Substitutions in a nanobody against a carrier domain-containing protein

The starting design is a nanobody (VHH) that sits against a carrier domain-containing protein from Desulfovibrionaceae, mainly through its CDR2 and CDR3 loops. All structures and changes in binding here come from computation, not measurement.

Target sequence: MEKIVNKILAEYAELGADFDNSTPFIELGGWDSLKHVRFILDLEKELKIRMTPEQLIACTSVENTISAIKL

Starting nanobody: EVQLQASGGGLVQAGGSLRLSCAASGRTLRNKFMAWFRQAPGKEREFVTAIYEFLGIKSYTDSVKGRFTISRDNAKNTVYLEMNSLKPEDTAVYYCATPRNPPSLYFRDEGAYDYWGQGTQVTVSS

Modelled complex:
């Protein structure tokens, strides 16, 4: 799970040396709402899932995203 | 710090409508997340609705779905709660709130919120 999330995330942002699973996506350089939407769509496609609005709201870091998916 | 000002409350008959506003000022929060809670007399504060403005994603508690709409004016740093088909059980003080950190699955818990506005009273008569 973590590897999949990080692989997709790297398509839209550079993950610096101080990046970890708790880093808010909005702190990533160049992150914007379009990249966030594309990240979500790629993730849903890869995992073959459709997230609820509540799950989508929680996709704010790698760890929060993993927690949201497991529900 | 962040300061929140809720307004637009009042007295309305059942079936009526009101529009609440929550204006934010002070330090800009990167999370762009705002929620409405309400507290009826003698009851605990409960989650009503939230918007993650960054994505335009909204969440509503079941009892208000289809009747309440949360929205945001990007230019004014203001969140609105449009309340339609009001019922006496909607009578409460309505509070807006925002967290310091990006939201998690626990965003419906009042403990997830660090900044709270003063409330605005909504009274729905039968």
């Amino acid at each position: 799970m973590e590897k999949i999330v990080n692989k997709i995330l790297a398509e839209y942002a550079e993950l610096g040396a101080d990046f970890d699973n708790s880093t808010p996506f909005i702190e990533l350089g160049g992150w914007d709402s379009l990249k966030h939407v594309r990240f979500i769509l790629d993730l849903e496609k890869e995992l073959k899932i459709r997230m609820t609005p509540e799950q989508l709201i929680a996709c704010t870091s790698v760890e929060n995203t993993i927690s949201a998916i497991k529900l | 710090e962040v300061q929140l000002q809720a307004s637009g409350g009042g007295l309305v008959q059942a079936g009526g409508s009101l529009r609440l506003s929550c204006a934010a000022s002070g330090r800009t929060l990167r999370n762009k997340f705002m929620a409405w809670f309400r507290q009826a007399p003698g009851k605990e504060r409960e989650f009503v609705t939230a918007i993650y403005e960054f994505l335009g994603i909204k969440s509503y508690t079941d009892s208000v779905k289809g009747r309440f709409t949360i929205s945001r004016d990007n230019a004014k740093n203001t969140v609105y709660l449009e309340m339609n088909s009001l019922k006496p059980e909607d009578t409460a003080v309505y509070y807006c709130a925002t967290p310091r950190n990006p939201p998690s699955l626990y965003f419906r818990d009042e403990g997830a919120y660090d900044y709270w506005g003063q409330g605005t009273q909504v009274t729905v008569s039968s």

Numbering runs sequentially along each chain, without an antibody scheme. Binder Phe33, Tyr52, Ile57, Pro103 and Phe107 surround the target's helical Ile57. Binder Phe54 lies against target Ile26, Trp31, Asp32, Ser33 and His36, while binder Ser59 and Arg108 make polar contacts with target Glu54. Each variant alters the binder and is compared with the baseline, the best design so far.

1. Should we expect p.Leu105Pro to boost binding? Yes, a large boost is predicted. In CDR3, Leu105 touches target Ala58 and Ala68; proline keeps Ala58 and trades Ala68 for Asn64 and Ser67. Its compact ring may suit this helical surface and stiffen the loop. Pro105 enters the baseline.

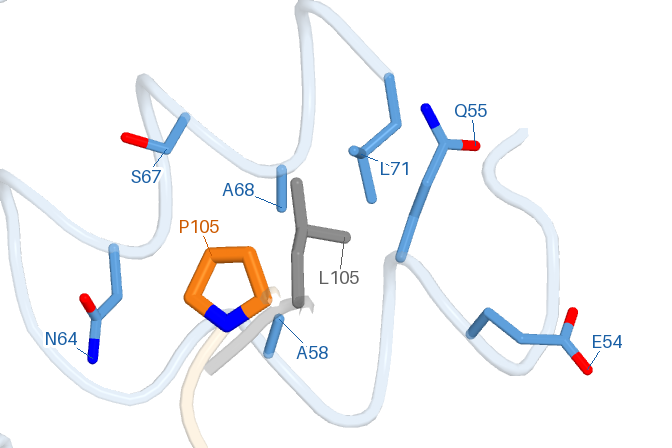
Binder p.Leu105Pro near target Ala58, Asn64, Ser67 and Ala68, with the old side chain gray, the new one orange and target residues blue. These views use one predicted model apiece and draw its polar contacts as dashes; some don't hold up in repeat predictions, and the text doesn't count them.

2. Is p.Phe54Glu with p.Phe107Ser a gain, a loss or a wash? A large predicted loss. Phe54 covers the patch around target Ile26 and His36, and Phe107 rests on target Glu54 and Ile57. The variant cannot be placed reliably, plausibly because polar side chains replace both aromatic rings, though their separate effects are unknown.

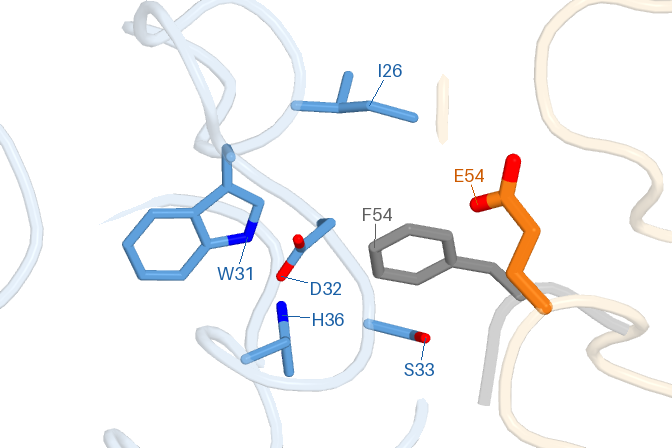
Binder p.Phe54Glu by target Ile26, Trp31 and His36, overlaid on the baseline's pose.

3. Is the nanobody a worse binder after p.Lys32Tyr? Yes, it is predicted to bind far worse. Neither side chain at this CDR1 position touches the target consistently, so the contacts leave the decline unexplained.

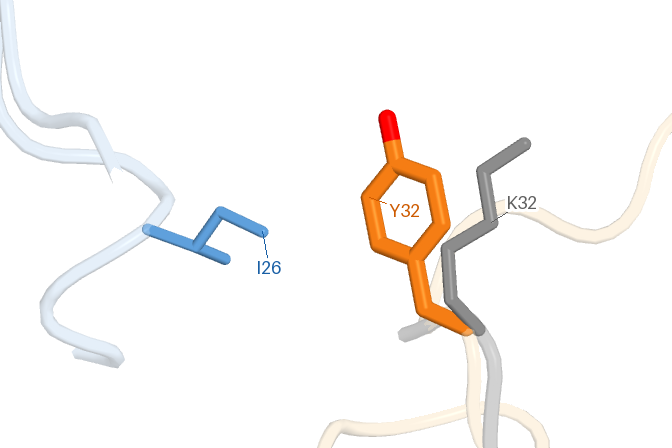
Binder p.Lys32Tyr, shown with target Ile26.

4. Do p.Ile57Val and p.Pro105His together weaken or strengthen the grip? They weaken it, by prediction. In CDR2, valine keeps isoleucine's contacts with target Pro53, Leu56 and Ile57. His105 leaves proline's site for target Leu71, and binder Pro103 loses target Ile57. That rearrangement makes histidine the likelier cause, though it is not isolated.

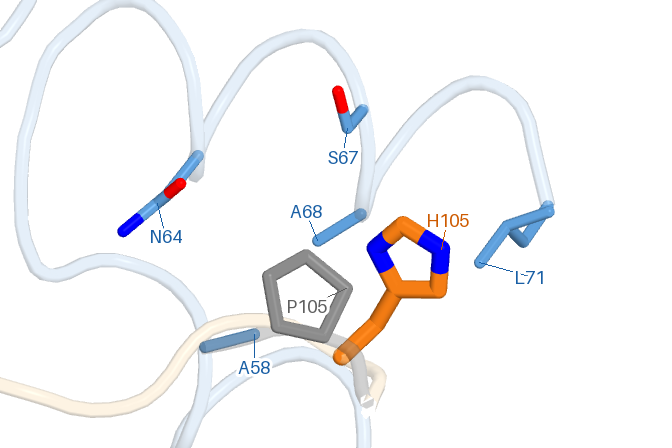
Binder p.Pro105His with target Ala58, Asn64, Ser67 and Leu71.

5. Should we expect p.Ser104Gly to improve binding? No, expect a decline. Serine only grazes target Ala58 and Asn64, as does glycine, which also brushes Thr60. Despite new contacts elsewhere, binder Pro103 loses its backbone hydrogen bond to target Thr60 and its packing on target Ile57. Glycine's flexibility may unsettle this stretch of CDR3.

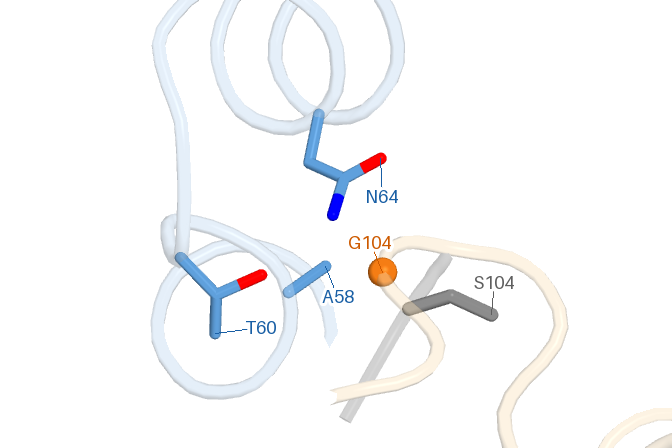
Binder p.Ser104Gly beside target Ala58, Thr60 and Asn64.

6. A quick check on p.Ser59Leu: gain, loss or wash? A computed loss. Leucine lies against target Pro53, Glu54 and Ile57 but cannot make serine's hydrogen bond to Glu54, and binder Ile57 loses target Pro53. A small hydroxyl seems to suit this acidic neighbor better than hydrophobic bulk.

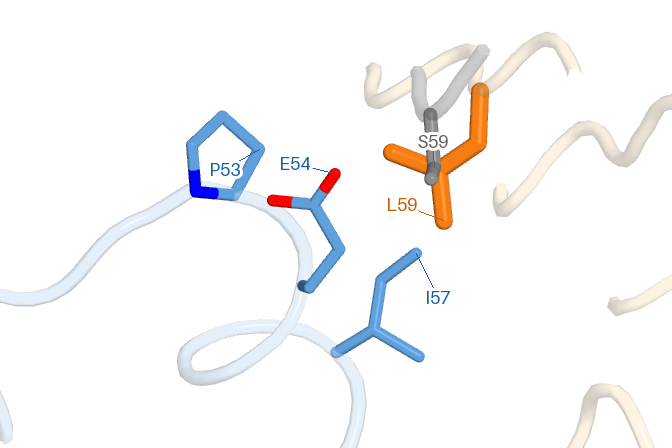
Binder p.Ser59Leu with target Pro53, Glu54 and Ile57.

7. Does p.Tyr52Ile leave a poorer binder than the baseline? Yes, predicted binding is much poorer. Tyrosine rests on target Ile57, whereas the isoleucine variant has no dependable pose. Hydrophobicity alone seems insufficient, and the broad, flat ring may be needed.

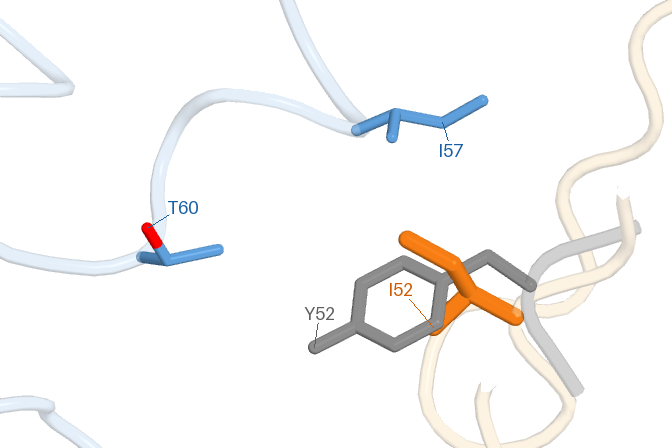
Binder p.Tyr52Ile near target Ile57 and Thr60.

8. What do p.Tyr52Arg, p.Pro103Tyr and p.Ser104Asn do to the grip? They are predicted to weaken it greatly. In the baseline, Tyr52 and Pro103 both meet target Ile57, Pro103 also holds target Thr60, and Ser104 makes only glancing contact. No trustworthy pose emerges for the variant. Losing Tyr52 could suffice, as variant 7 suggests, so the other substitutions cannot be judged.

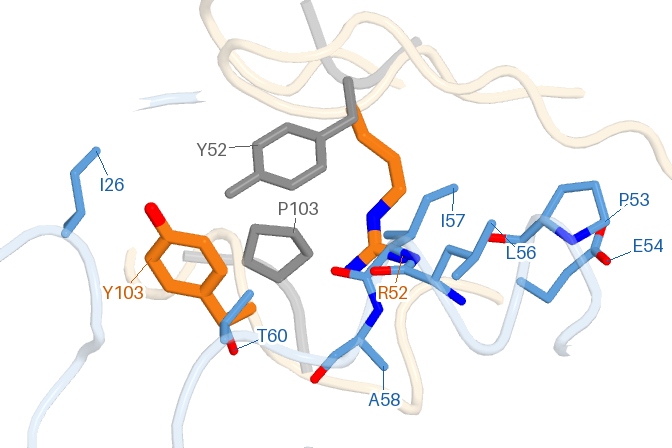
Binder p.Pro103Tyr and p.Tyr52Arg around target Ile57 and Thr60, overlaid on the baseline's pose.

9. Are p.Leu55Ile, p.Ile57Val and p.Asp109Arg likely to boost binding? Yes, a large boost is expected. Ile55 keeps leucine's contact with target His36 and adds Leu56, while Val57 retains target Pro53, Leu56 and Ile57. Position 109 in CDR3 has no stable contact with either charge. A snugger CDR2 fit is plausible, but credit cannot be divided. All three join the baseline.

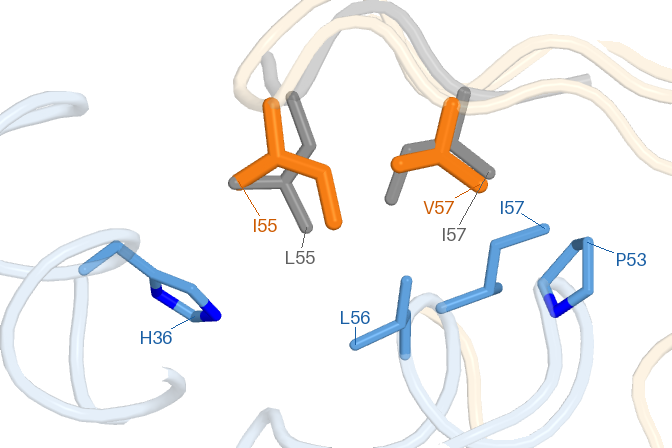
Binder p.Ile57Val and p.Leu55Ile with target His36, Pro53, Leu56 and Ile57.

10. Do p.Glu53Trp and p.Asn101Gly amount to a gain, a loss or a wash? A predicted gain. Neither position, in CDR2 and CDR3 respectively, holds a lasting target contact before or after, so the interface offers no explanation. Both are carried forward.

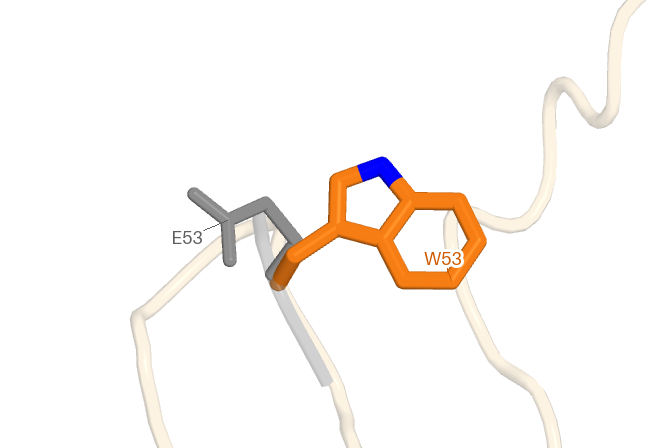
Binder p.Glu53Trp, with no target residue near enough to draw.

11. Is binding worse after p.Ile55Leu, p.Ser104Lys and p.Phe107Ile? Yes, it is modelled as worse. Leu55 gives up target Leu56, Lys104 stays at the margin, and Ile107 keeps phenylalanine's partners. Binder Tyr52, Phe54 and Val57 lose target Thr60, Trp31 and Leu56, respectively. This looser CDR2 packing may outweigh the gains, which include a salt bridge from binder Arg108 to target Glu54.

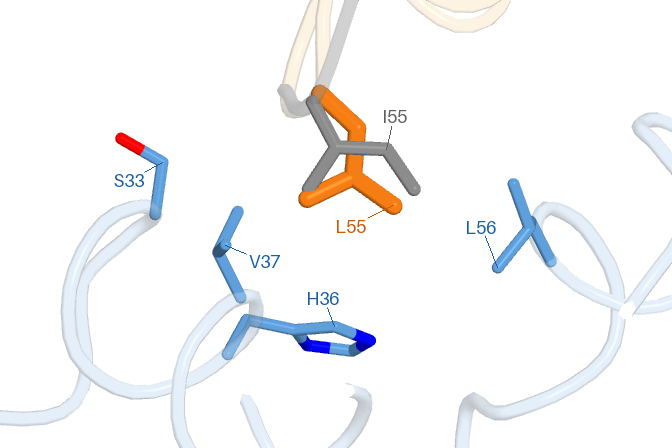
Binder p.Ile55Leu with target Ser33, His36, Val37 and Leu56.

12. Does the grip tighten or loosen with p.Phe54Ser and p.Pro105Leu? It loosens greatly in the prediction. Ser54 replaces the ring's broad packing with a backbone hydrogen bond to target Ser33. Leu105 loses target Asn64 while reaching Ala68 and Leu71. Both substitutions probably hurt: one uncovers a wide patch, and the other reverses variant 1.

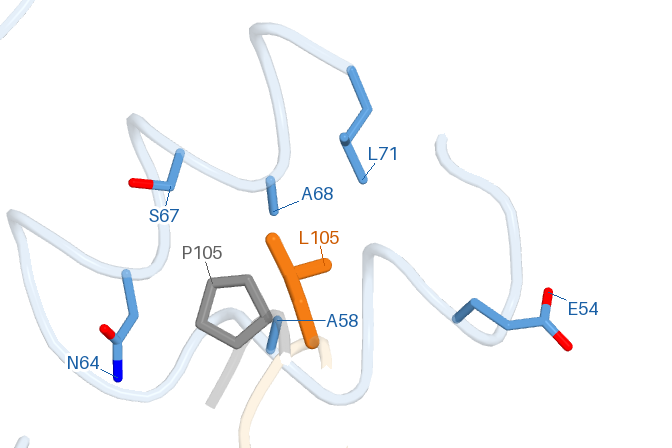
Binder p.Pro105Leu with target Ala58, Asn64, Ala68 and Leu71.

13. Should we expect a boost from p.Lys58Leu? No, expect essentially no change. Both side chains merely skim target Pro53 and Ile57, so charge here in CDR2 appears to matter little. The baseline keeps lysine.

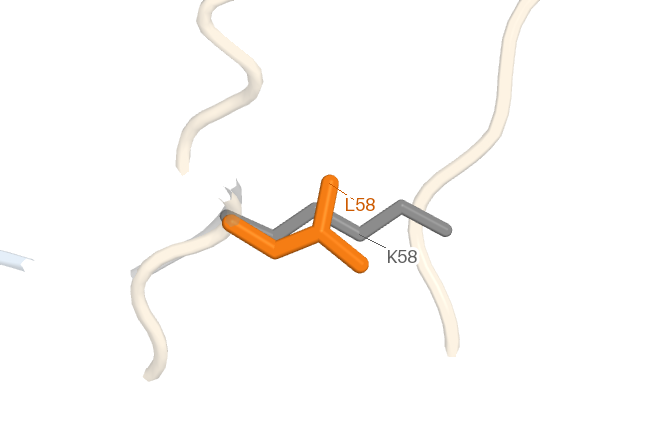
Binder p.Lys58Leu, with no target residue within drawing range.

14. And p.Ile55Leu with p.Val57Ile: gain, loss or wash? A predicted loss. Leu55 again lacks target Leu56, while position 57 keeps the same partners. Since Arg109 remains, this reversal suggests that the CDR2 pair contributes to the gain in variant 9, without separating its members.

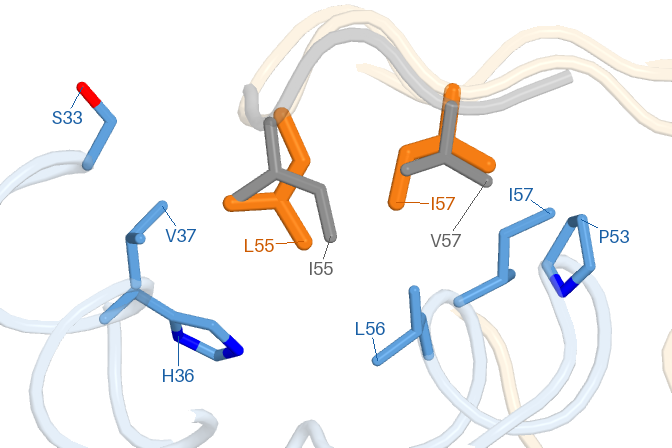
Binder p.Val57Ile and p.Ile55Leu with target His36, Pro53, Leu56 and Ile57.

15. Is the nanobody worse off with p.Pro105Lys? Yes, computed binding falls sharply. Lysine exchanges proline's packing on target Ala58, Asn64 and Ser67 for a hydrogen bond to Ser67. Binder Tyr52 loses target Thr60, although the Arg108 salt bridge appears. A long, flexible side chain seems a poor substitute for the ring.

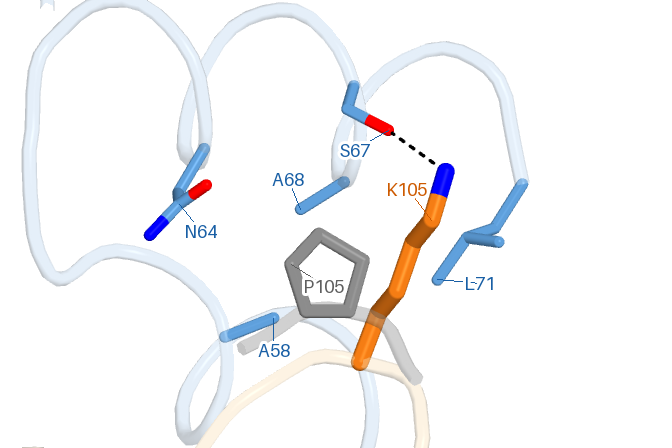
Binder p.Pro105Lys with target Ala58, Asn64 and Ser67.

16. Do p.Ser59Arg, p.Pro105Lys and p.Arg108Asn strengthen or weaken the grip? They are expected to weaken it severely. They remove Ser59's hydrogen bond to target Glu54, the Pro105 ring, and an arginine that only brushes Glu54 in the baseline. The resulting pose is too uncertain to interpret, and Lys105 alone already predicts a large decline.

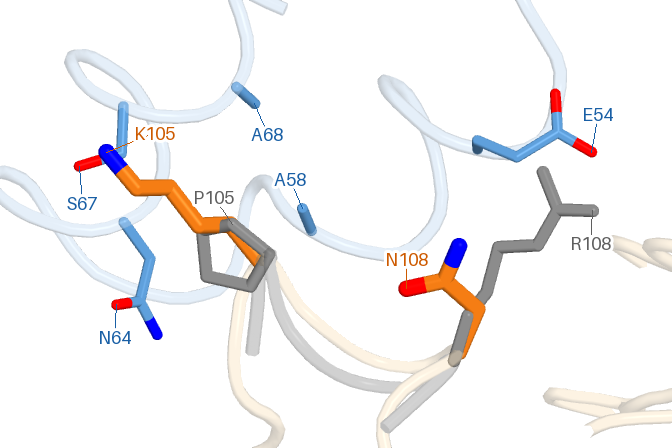
Binder p.Pro105Lys and p.Arg108Asn near target Glu54, Ala58 and Ser67, overlaid on the baseline's pose.

The best design overall is variant 10, carrying p.Glu53Trp, p.Leu55Ile, p.Ile57Val, p.Asn101Gly, p.Leu105Pro and p.Asp109Arg. It is predicted to bind far better than the start, with a confidently modelled interface.

Final nanobody: EVQLQASGGGLVQAGGSLRLSCAASGRTLRNKFMAWFRQAPGKEREFVTAIYWFIGVKSYTDSVKGRFTISRDNAKNTVYLEMNSLKPEDTAVYYCATPRGPPSPYFRREGAYDYWGQGTQVTVSS

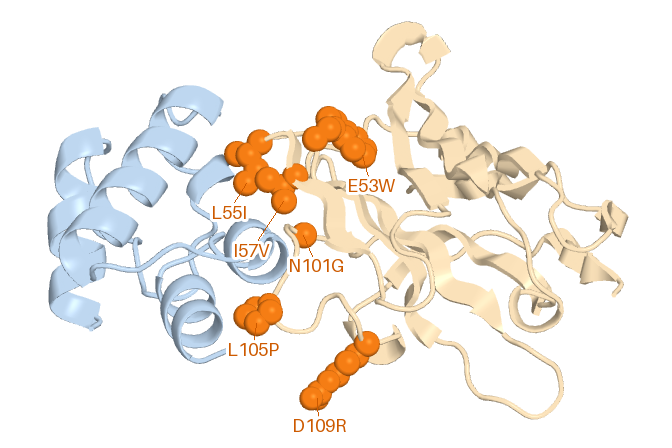
The final complex, with the target pale blue, the binder pale orange and side chains that differ from the start as orange spheres.

The predictions favor close, mostly nonpolar packing on this target. Binder Phe33, Tyr52, Val57, Pro103 and Phe107 enclose target Ile57, with an aromatic ring preferred at 52. Binder Phe54 supplies a broad ring for the patch around target Trp31 and His36, and the beta-branched pair Ile55 and Val57 meets target Leu56. In CDR3, binder Pro102 and Pro103 rest on target Thr60, and compact Pro105 fits target Ala58, Asn64 and Ser67. Target Glu54 favors the small hydrogen-bonding Ser59.

The predictions argue against glycine at binder position 104, tyrosine at 32, leucine at 59, larger side chains at 105 and, less directly, polar replacements for Phe54. They also caution against trading packing for a salt bridge: binder Arg108 gains one with target Glu54 in several variants whose predicted binding still declines.